The starting design is a 71-residue minibinder that lays two helices against an anti-sigma factor antagonist from Catenulispora.

Target sequence: MEFTCTARQAEQQIVVTVTGEIDLAVYPRLRAEAEIWAGKDADVILDCRQVTFMDSMGVRFLVQVRQMLNDTGHTISLANPSKPVMRVLELAGLRDLFAYTHDEREPATDGAAS

Starting binder sequence: EEEEEEEEEEEIFLEIMRRLMRRFREFRENGGSEEEKRELLRLFVQFFFQFKGEKAERLFKEFLKIVKEAQ

Predicted starting complex, target first:
Amino acid sequence: MEFTCTARQAEQQIVVTVTGEIDLAVYPRLRAEAEIWAGKDADVILDCRQVTFMDSMGVRFLVQVRQMLNDTGHTISLANPSKPVMRVLELAGLRDLFAYTHDEREPATDGAAS
Amino acid sequence: EEEEEEEEEEEIFLEIMRRLMRRFREFRENGGSEEEKRELLRLFVQFFFQFKGEKAERLFKEFLKIVKEAQ
């Protein structure tokens, strides 16, 4: 799957959608994007739903982003992380290091809407 | 300074390497799959080659002993 990274600001948060493989080939681009996010004085929600592969460079990226945001008093959360993302984080023992969010649609009774 | 920030990152990755070793040992003791053990080994080596240093080399030697015992 082709790598893509797009960011969209919503309220006081930046929603970043990443697709494809996260590895050494894309790490420099991701790092440069993270410096931009950290400069916006906002929390980051990283949507990893369509990440098909992640290795140690992806872990490095996530740890670095977390630290960059913490330096400005903000946090990163992983939205709907894919199996490959969760597998690497679990193997590395970093599952508890990050916050997680689920799909924007919350489970609800039939017909709930507002 | 800049050296302090790089040392903090290195310590985080050293902790990751320690956790990977611990999980590899747990899989060995609990009969985990060979694919999972191979994946843990690959990740550990990848982290080691990114952050080579005296502390990382000591962990690498310790991990090699664990891997040899799991043959």
């Amino acid at each position: 799957m082709e790598f893509t990274c797009t960011a969209r600001q919503a309220e006081q948060q930046i929603v970043v959608t990443v697709t494809g493989e996260i590895d050494l080939a894309v790490y420099p681009r991701l790092r440069a994007e993270a410096e931009i996010w950290a400069g916006k004085d906002a929390d980051v929600i990283l949507d990893c739903r369509q990440v098909t592969f992640m290795d140690s460079m992806g872990v490095r990226f996530l740890v670095q982003v977390r630290q960059m945001l913490n330096d400005t008093g903000h946090t990163i959360s992983l939205a709907n992380p894919s199996k490959p993302v969760m597998r690497v984080l679990e193997l590395a023992g970093l599952r508890d290091l990050f916050a997680y969010t689920h799909d924007e649609r919350e489970p609800a009774t039939d017909g709930a809407a507002s | 300074e800049e050296e302090e920030e790089e040392e903090e990152e290195e310590e985080i990755f050293l902790e990751i390497m320690r956790r990977l070793m611990r999980r590899f040992r747990e899989f060995r003791e609990n009969g985990g799959s060979e694919e999972e053990k191979r994946e843990l080994l690959r990740l550990f080596v990848q982290f080691f080659f990114q952050f080579k240093g005296e502390k990382a080399e000591r962990l690498f030697k310790e991990f090699l002993k664990i891997v040899k015992e799991a043959q």

Every structure and outcome described here is computed, and none has been confirmed by experiment.

On the binder's first helix, Ile12, Ile16 and Leu20 cover a nonpolar stretch formed by target Val63, Leu91, Ala92 and Leu94. At one end, binder Glu9 and Phe13 meet target Arg60, and at the other, binder Arg19 and Arg23 hydrogen bond to the target backbone. The second helix sets Leu43 against target Ser56, Val88 and Leu91 and pairs Glu39 with target Arg87. Binder Gln46, Phe47 and Gln50 gather around target Ser56. All edits are to the binder.

## Step 1: Positions 16, 46 and 51

Changing isoleucine 16 to serine, glutamine 46 to isoleucine and phenylalanine 51 to methionine brings a large predicted loss against the starting design. The variant cannot be placed reliably, so its contacts are unknown. Giving up nonpolar contact with target Leu94 and side-chain hydrogen bonding to target Ser56 could both contribute, while binder Phe51 only grazes target Arg60 to begin with. The start remains the working design.

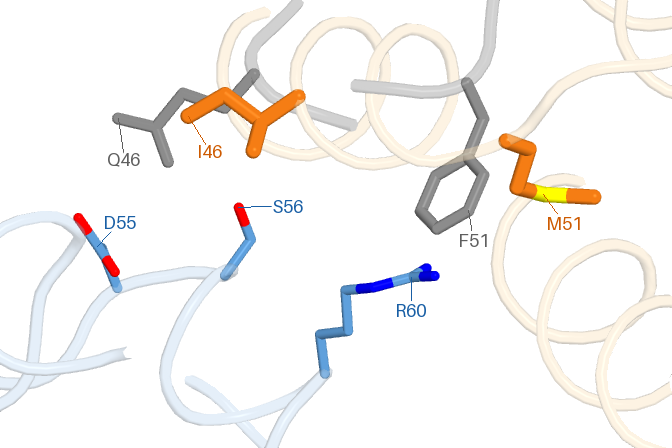
Glutamine 46 to isoleucine and phenylalanine 51 to methionine, with old side chains in gray, new ones in orange and target Asp55, Ser56 and Arg60 in blue. Only one of the repeated predictions is pictured each time, with dashes for its possible hydrogen bonds; some don't hold up in repeat predictions, and the text doesn't count them.

## Step 2: Position 40

Leucine 40 to methionine leaves the prediction essentially unchanged. Either side chain rests on target Leu91, as might be expected of nonpolar residues of similar size. The working design keeps leucine.

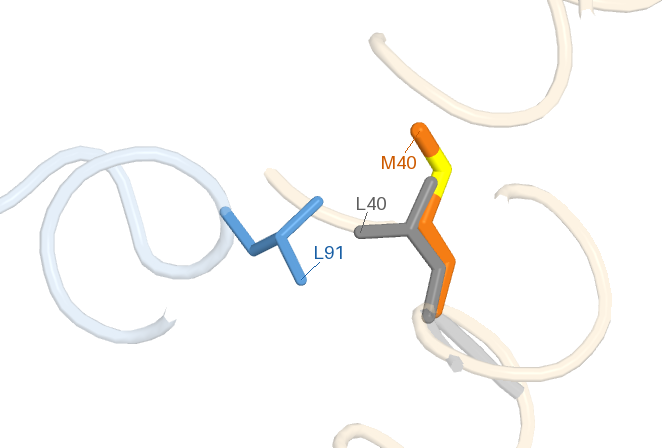
Leucine 40 to methionine, beside target Leu91.

## Step 3: Positions 15, 46 and 47

With glutamate 15 to phenylalanine, glutamine 46 to asparagine and phenylalanine 47 to leucine, the variant outperforms the working design in silico. Binder Glu15 has no steady partner, whereas the new ring reaches target Val63, Leu94 and Leu97. Binder Ile16 shifts from target Leu94 to Val59, Arg60 and Val63. On the second helix, Asn46 keeps a hydrogen bond to target Ser56, Leu47 makes a backbone hydrogen bond to it, and Gln50 loses its own.

Burying more nonpolar surface is a plausible source of the gain, although no edit is tested alone. All three are carried forward.

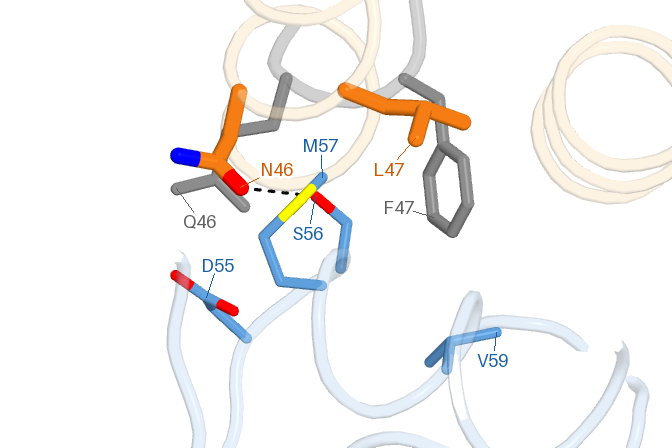
Glutamine 46 to asparagine and phenylalanine 47 to leucine, with target Asp55, Ser56, Met57 and Val59.

## Step 4: Positions 43 and 46

The predicted effect of leucine 43 to tyrosine with asparagine 46 to phenylalanine is strongly negative. In the working design, Leu43 fits among target Asp55, Ser56, Val88 and Leu91, and binder Asn46 hydrogen bonds to the same serine. No dependable arrangement emerges for the variant, perhaps because two aromatic rings overfill this closely fitted region. Neither edit is kept.

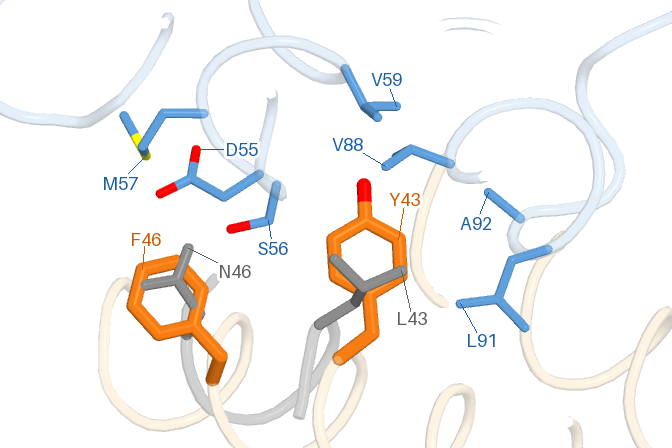
Leucine 43 to tyrosine and asparagine 46 to phenylalanine, near target Asp55, Ser56, Val88 and Leu91.

## Step 5: Position 19

Arginine 19 to serine gives a predicted gain. The serine still touches target Leu94 and adds a hydrogen bond to the backbone of target Ala92, which suggests that a short donor suits this close approach. The gain comes even though binder Phe13 leaves target Arg60 and binder Asn46 loses its bond to target Ser56. Ser19 joins the working design.

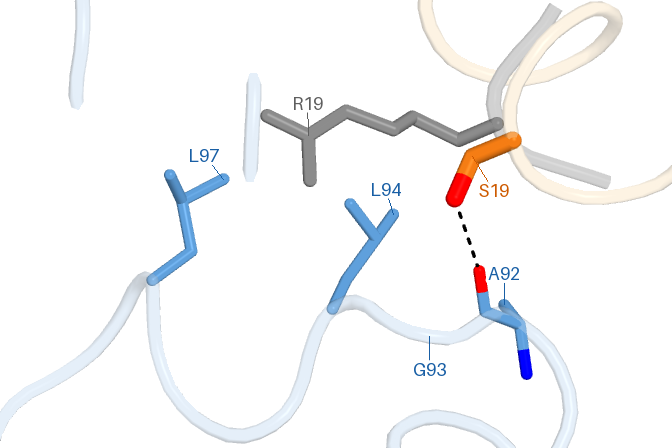
Arginine 19 to serine, with target Ala92, Gly93, Leu94 and Leu97.

## Step 6: Positions 20 and 36

Together, leucine 20 to methionine and glutamate 36 to aspartate have a positive predicted effect. Binder Met20 stays on target Ala92, while binder Asp36 keeps contact with target Leu91 and adds a salt bridge to target Arg87. Nearby, binder Ser19 gains a bond to the backbone of target Gly93, and binder Arg23 loses one to that of target Leu91. The shorter acid may position its charge better, but the methionine could also contribute. Both edits are kept.

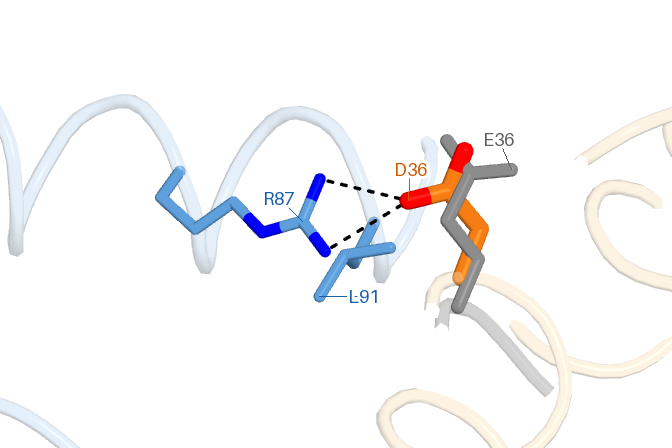
Glutamate 36 to aspartate, beside target Arg87 and Leu91.

## Step 7: Positions 5 and 50

Glutamate 5 to glutamine with glutamine 50 to serine is about neutral in silico. Salt bridges from binder Glu5 to target Arg31 and from binder Glu9 to target Arg60 disappear. The new serine gives up target Leu24, stays on target Met57 and hydrogen bonds to target Arg60. These changes may offset one another, and the working design stands.

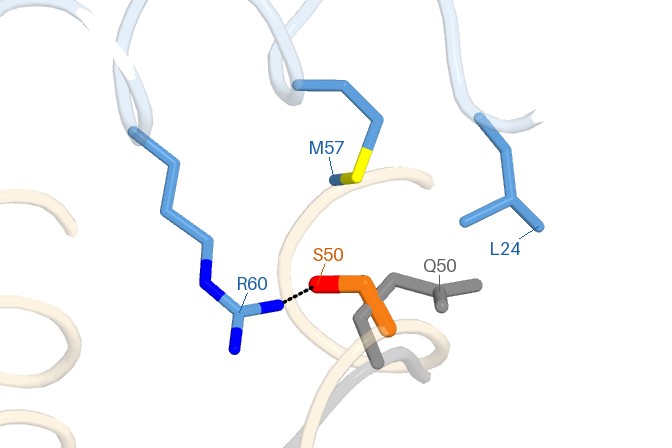
Glutamine 50 to serine, with target Leu24, Met57 and Arg60.

## Step 8: Position 9

Changing glutamate 9 to leucine makes no appreciable predicted difference. A salt bridge to target Arg60 gives way to glancing contact with target Arg60 and Gln64, so that charge pair appears dispensable. The edit is not adopted.

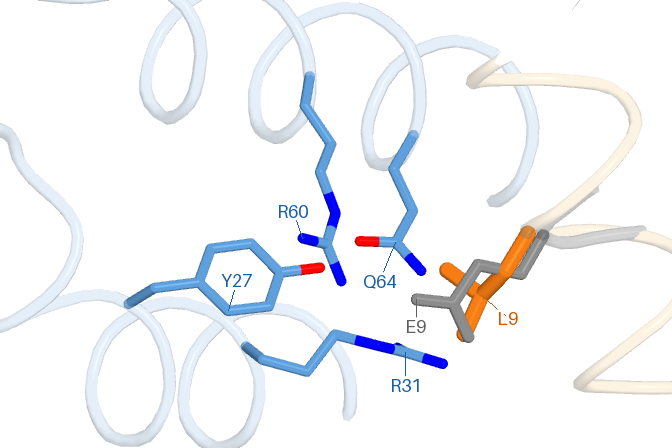
Glutamate 9 to leucine, near target Tyr27, Arg31, Arg60 and Gln64.

## Step 9: Positions 27 and 43

A variant carrying phenylalanine 27 to tyrosine and leucine 43 to glycine underperforms in silico. Either ring at binder position 27 touches target Leu91. Glycine preserves the backbone hydrogen bond to target Ser56 but loses all of the leucine's packing against target Asp55, Ser56, Val88 and Leu91. The emptied space and glycine's low helix propensity are likely causes, though the edits are not separated. Both are dropped.

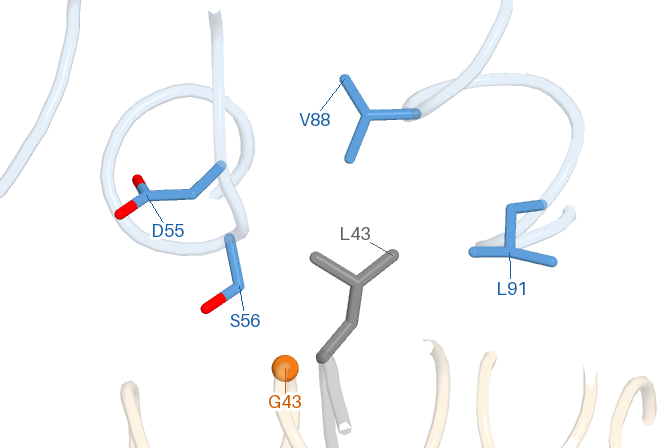
Leucine 43 to glycine, with target Asp55, Ser56, Val88 and Leu91.

## Step 10: Positions 41 and 51

A predicted gain follows from leucine 41 to threonine and phenylalanine 51 to serine. Neither position holds a steady contact with the target before or after. Binder Asn46 recovers its hydrogen bond to target Ser56 and binder Asp36 leaves target Leu91, but the contacts do not clearly explain the result. Both edits enter the working design.

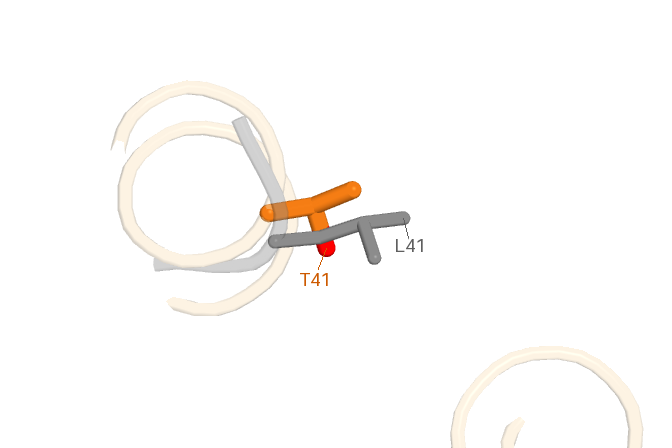
Leucine 41 to threonine, with no target residue near enough to be drawn.

## Step 11: Positions 23 and 39

Arginine 23 to asparagine with glutamate 39 to threonine roughly matches the working design in silico. The asparagine keeps the hydrogen bond to the backbone of target Glu90 and adds one to that of target Leu91. The threonine still touches target Leu91 but loses the salt bridge to target Arg87, which may be tolerable because binder Asp36 also pairs with it. Neither edit is retained.

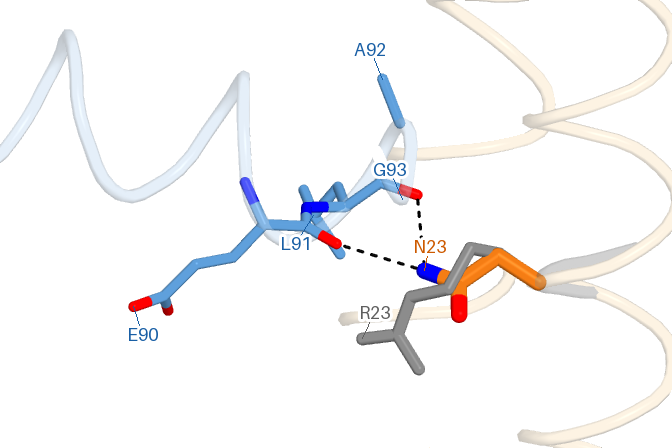
Arginine 23 to asparagine, alongside target Glu90, Leu91, Ala92 and Gly93.

## Step 12: Position 36

Aspartate 36 to phenylalanine produces a predicted loss. The salt bridge to target Arg87 goes, and the ring settles on target Leu91 while binder Phe27 loses its contact there. The edit seems to sacrifice a charge pair merely to exchange one ring contact for another. Aspartate stays.

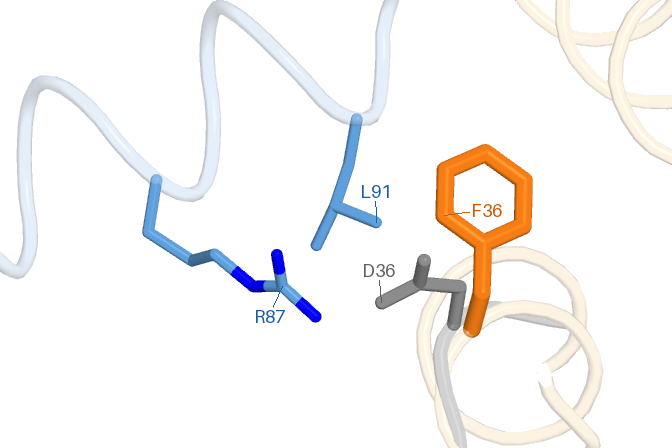
Aspartate 36 to phenylalanine, beside target Arg87 and Leu91.

## Step 13: Position 23

On its own, arginine 23 to asparagine has a neutral predicted effect. As in step 11, it bonds to the backbone of target Glu90 and Leu91 and touches target Gly93. A neutral hydrogen bond donor apparently serves as well as a long, charged one. The working design keeps arginine.

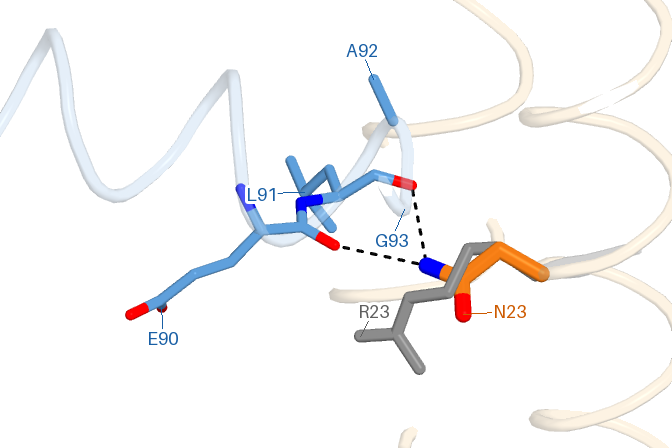
Arginine 23 to asparagine, with target Glu90 through Gly93.

## Step 14: Positions 13, 19 and 30

The prediction holds level with phenylalanine 13 to asparagine, serine 19 to threonine and asparagine 30 to glycine. Binder Asn13 replaces packing against target Arg60 with a hydrogen bond, and position 30 has no steady contact either way. Binder Thr19 lies against target Gly93 and Leu94 without serine's bonds to the backbone, hinting that compactness matters there as much as hydrogen bonding. None of the edits is kept.

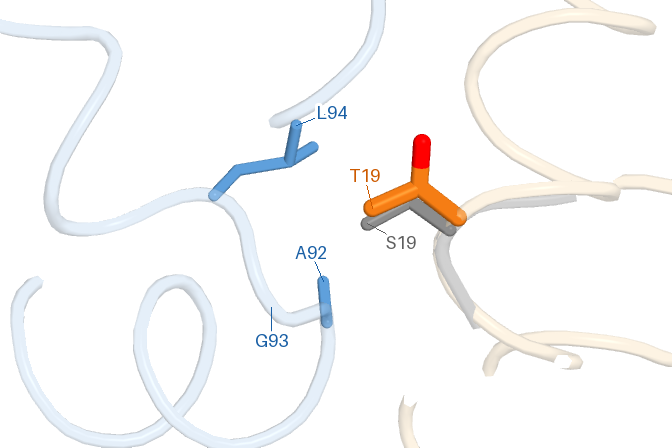
Serine 19 to threonine, near target Ala92, Gly93 and Leu94.

## Step 15: Positions 9 and 47

For glutamate 9 to glutamine with leucine 47 to phenylalanine, the predicted effect is negative. Binder Glu9, which now pairs with target Arg31, gives way to a glutamine contacting target Arg60 and Gln64. The new ring lies on target Ser56 and Arg60, but binder positions 43, 46 and 47 all lose their hydrogen bonds to that serine. Since position 9 tolerates leucine in step 8, bulk at position 47 is the likelier cause, though this is unproven. The working design is unchanged.

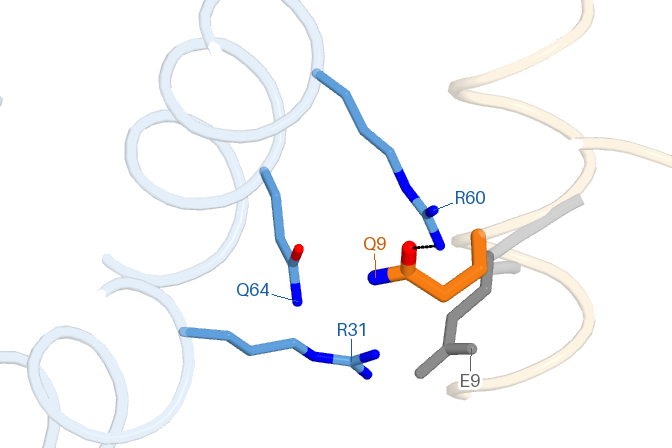
Glutamate 9 to glutamine, with target Arg31, Arg60 and Gln64.

## Step 16: Positions 13 and 39

Phenylalanine 13 to asparagine and glutamate 39 to threonine yield neither a predicted gain nor a loss. The smaller residues still touch target Arg60 and Leu91, respectively. In line with steps 11 and 14, the ring and this salt bridge to target Arg87 both look optional. The edits are set aside.

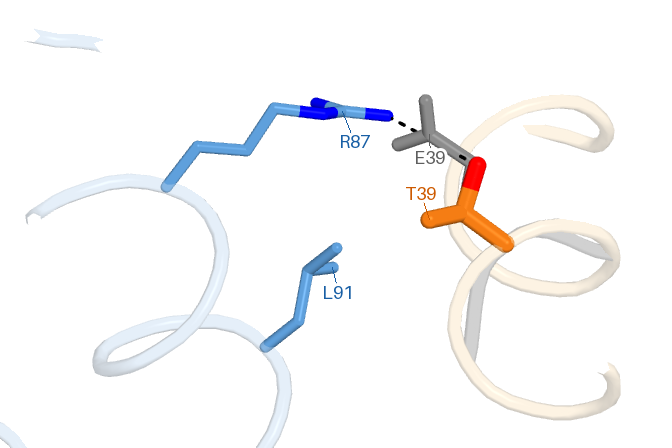
Glutamate 39 to threonine, beside target Arg87 and Leu91.

## Step 17: Positions 20 and 46

With methionine 20 to tyrosine and asparagine 46 to lysine, the design underperforms by a wide margin in silico. Its placement is too uncertain for contacts to be read. Tyrosine may be too broad to sit against target Ala92, and lysine may be too long to replace the hydrogen bond to target Ser56. Both edits are discarded.

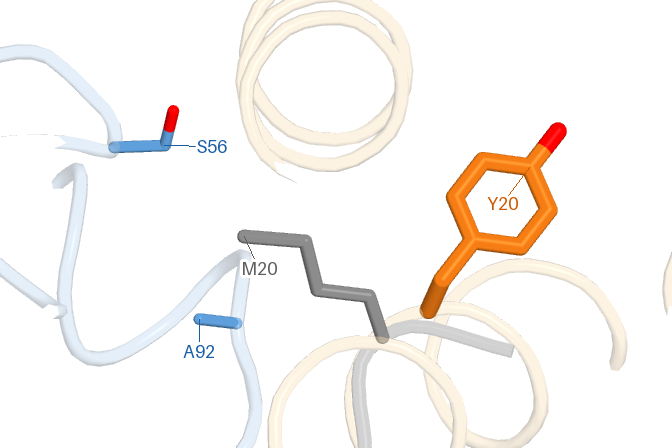
Methionine 20 to tyrosine, with the variant laid onto the earlier design's pose near target Ser56 and Ala92.

## Step 18: Positions 12, 39 and 46

Isoleucine 12 to lysine, glutamate 39 to lysine and asparagine 46 to serine cause a large predicted loss. Binder position 12 leaves target Val63 and Gln64 for Gln67. Binder Lys39 still touches target Leu91 but cannot form the salt bridge to target Arg87, while binder Ser46 keeps a hydrogen bond to target Ser56.

Because threonine is tolerated at position 39, the missing bridge is probably not enough to explain this. Charge repulsion there and lost nonpolar contact at position 12 are both plausible. None of the edits is carried forward.

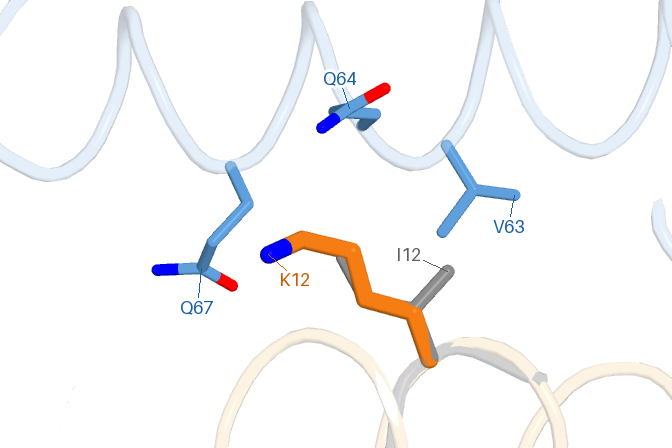
Isoleucine 12 to lysine, with target Val63, Gln64 and Gln67.

## Step 19: Position 43

Leucine 43 to phenylalanine underperforms the working design in silico. The ring retains target Val88 and Leu91 but loses target Asp55 and Ser56, including the backbone hydrogen bond. Taken with the tyrosine and glycine variants, this suggests that the site depends on leucine's size and shape. Leucine stays.

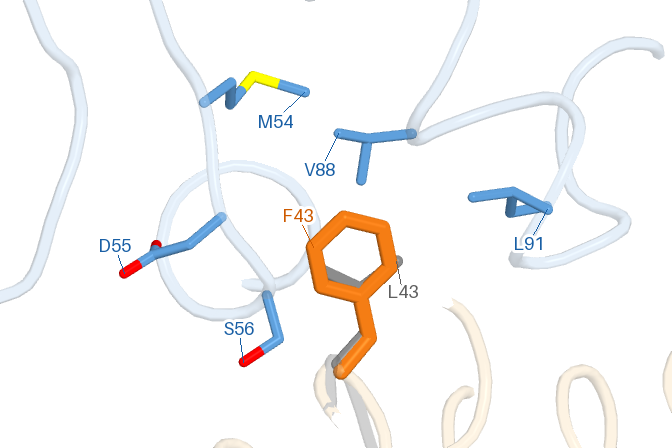
Leucine 43 to phenylalanine, among target Met54, Asp55, Ser56, Val88 and Leu91.

## The resulting design and what the target favors

The best design overall is the one reached in step 10: EEEEEEEEEEEIFLFIMRSMMRRFREFRENGGSEEDKRELTRLFVNLFFQSKGEKAERLFKEFLKIVKEAQ

It far outperforms the start in silico, and its interface is predicted with confidence. It differs from the start by Phe15, Ser19, Met20, Asp36, Thr41, Asn46, Leu47 and Ser51.

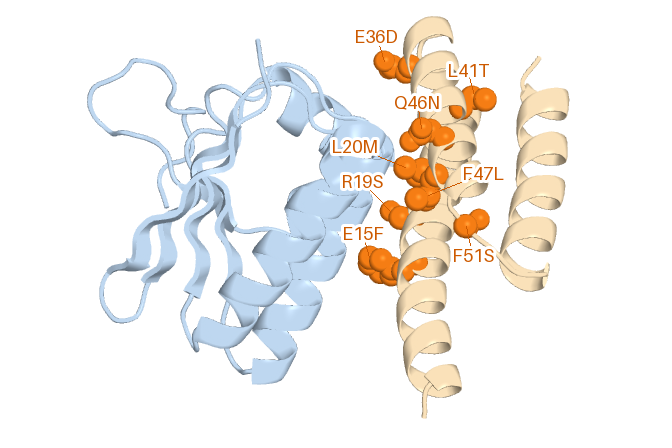
The whole final complex, with the target in pale blue, the binder in pale orange and side chains that differ from the start as orange spheres.

On the binder's first helix, the predictions favor a nonpolar face of Ile12, Phe15, Ile16 and Met20 over target Val59, Val63, Ala92, Leu94 and Leu97, although the evidence comes from combined edits. Where this helix passes the target backbone from Glu90 to Gly93, they favor a small polar residue at binder position 19 and accept either arginine or asparagine as the donor at 23.

On the second helix, single edits support leucine at 43, spanning target Ser56, Val88 and Leu91, and aspartate at 36, opposite target Arg87. The favored arrangement around target Ser56 also includes a compact polar residue at binder position 46 and leucine at 47. Binder positions 5, 9, 13, 30, 40 and 50 appear more forgiving, and the predicted benefit of Thr41 with Ser51 remains unexplained.

The predictions argue most directly against phenylalanine at binder positions 36 and 43. With less certainty, since these edits come in combinations, they also disfavor glycine or tyrosine at 43, nonpolar or long charged residues at 46, aromatic rings at 20 and 47, polar or charged replacements at 12 and 16, and a positive charge at 39 facing target Arg87.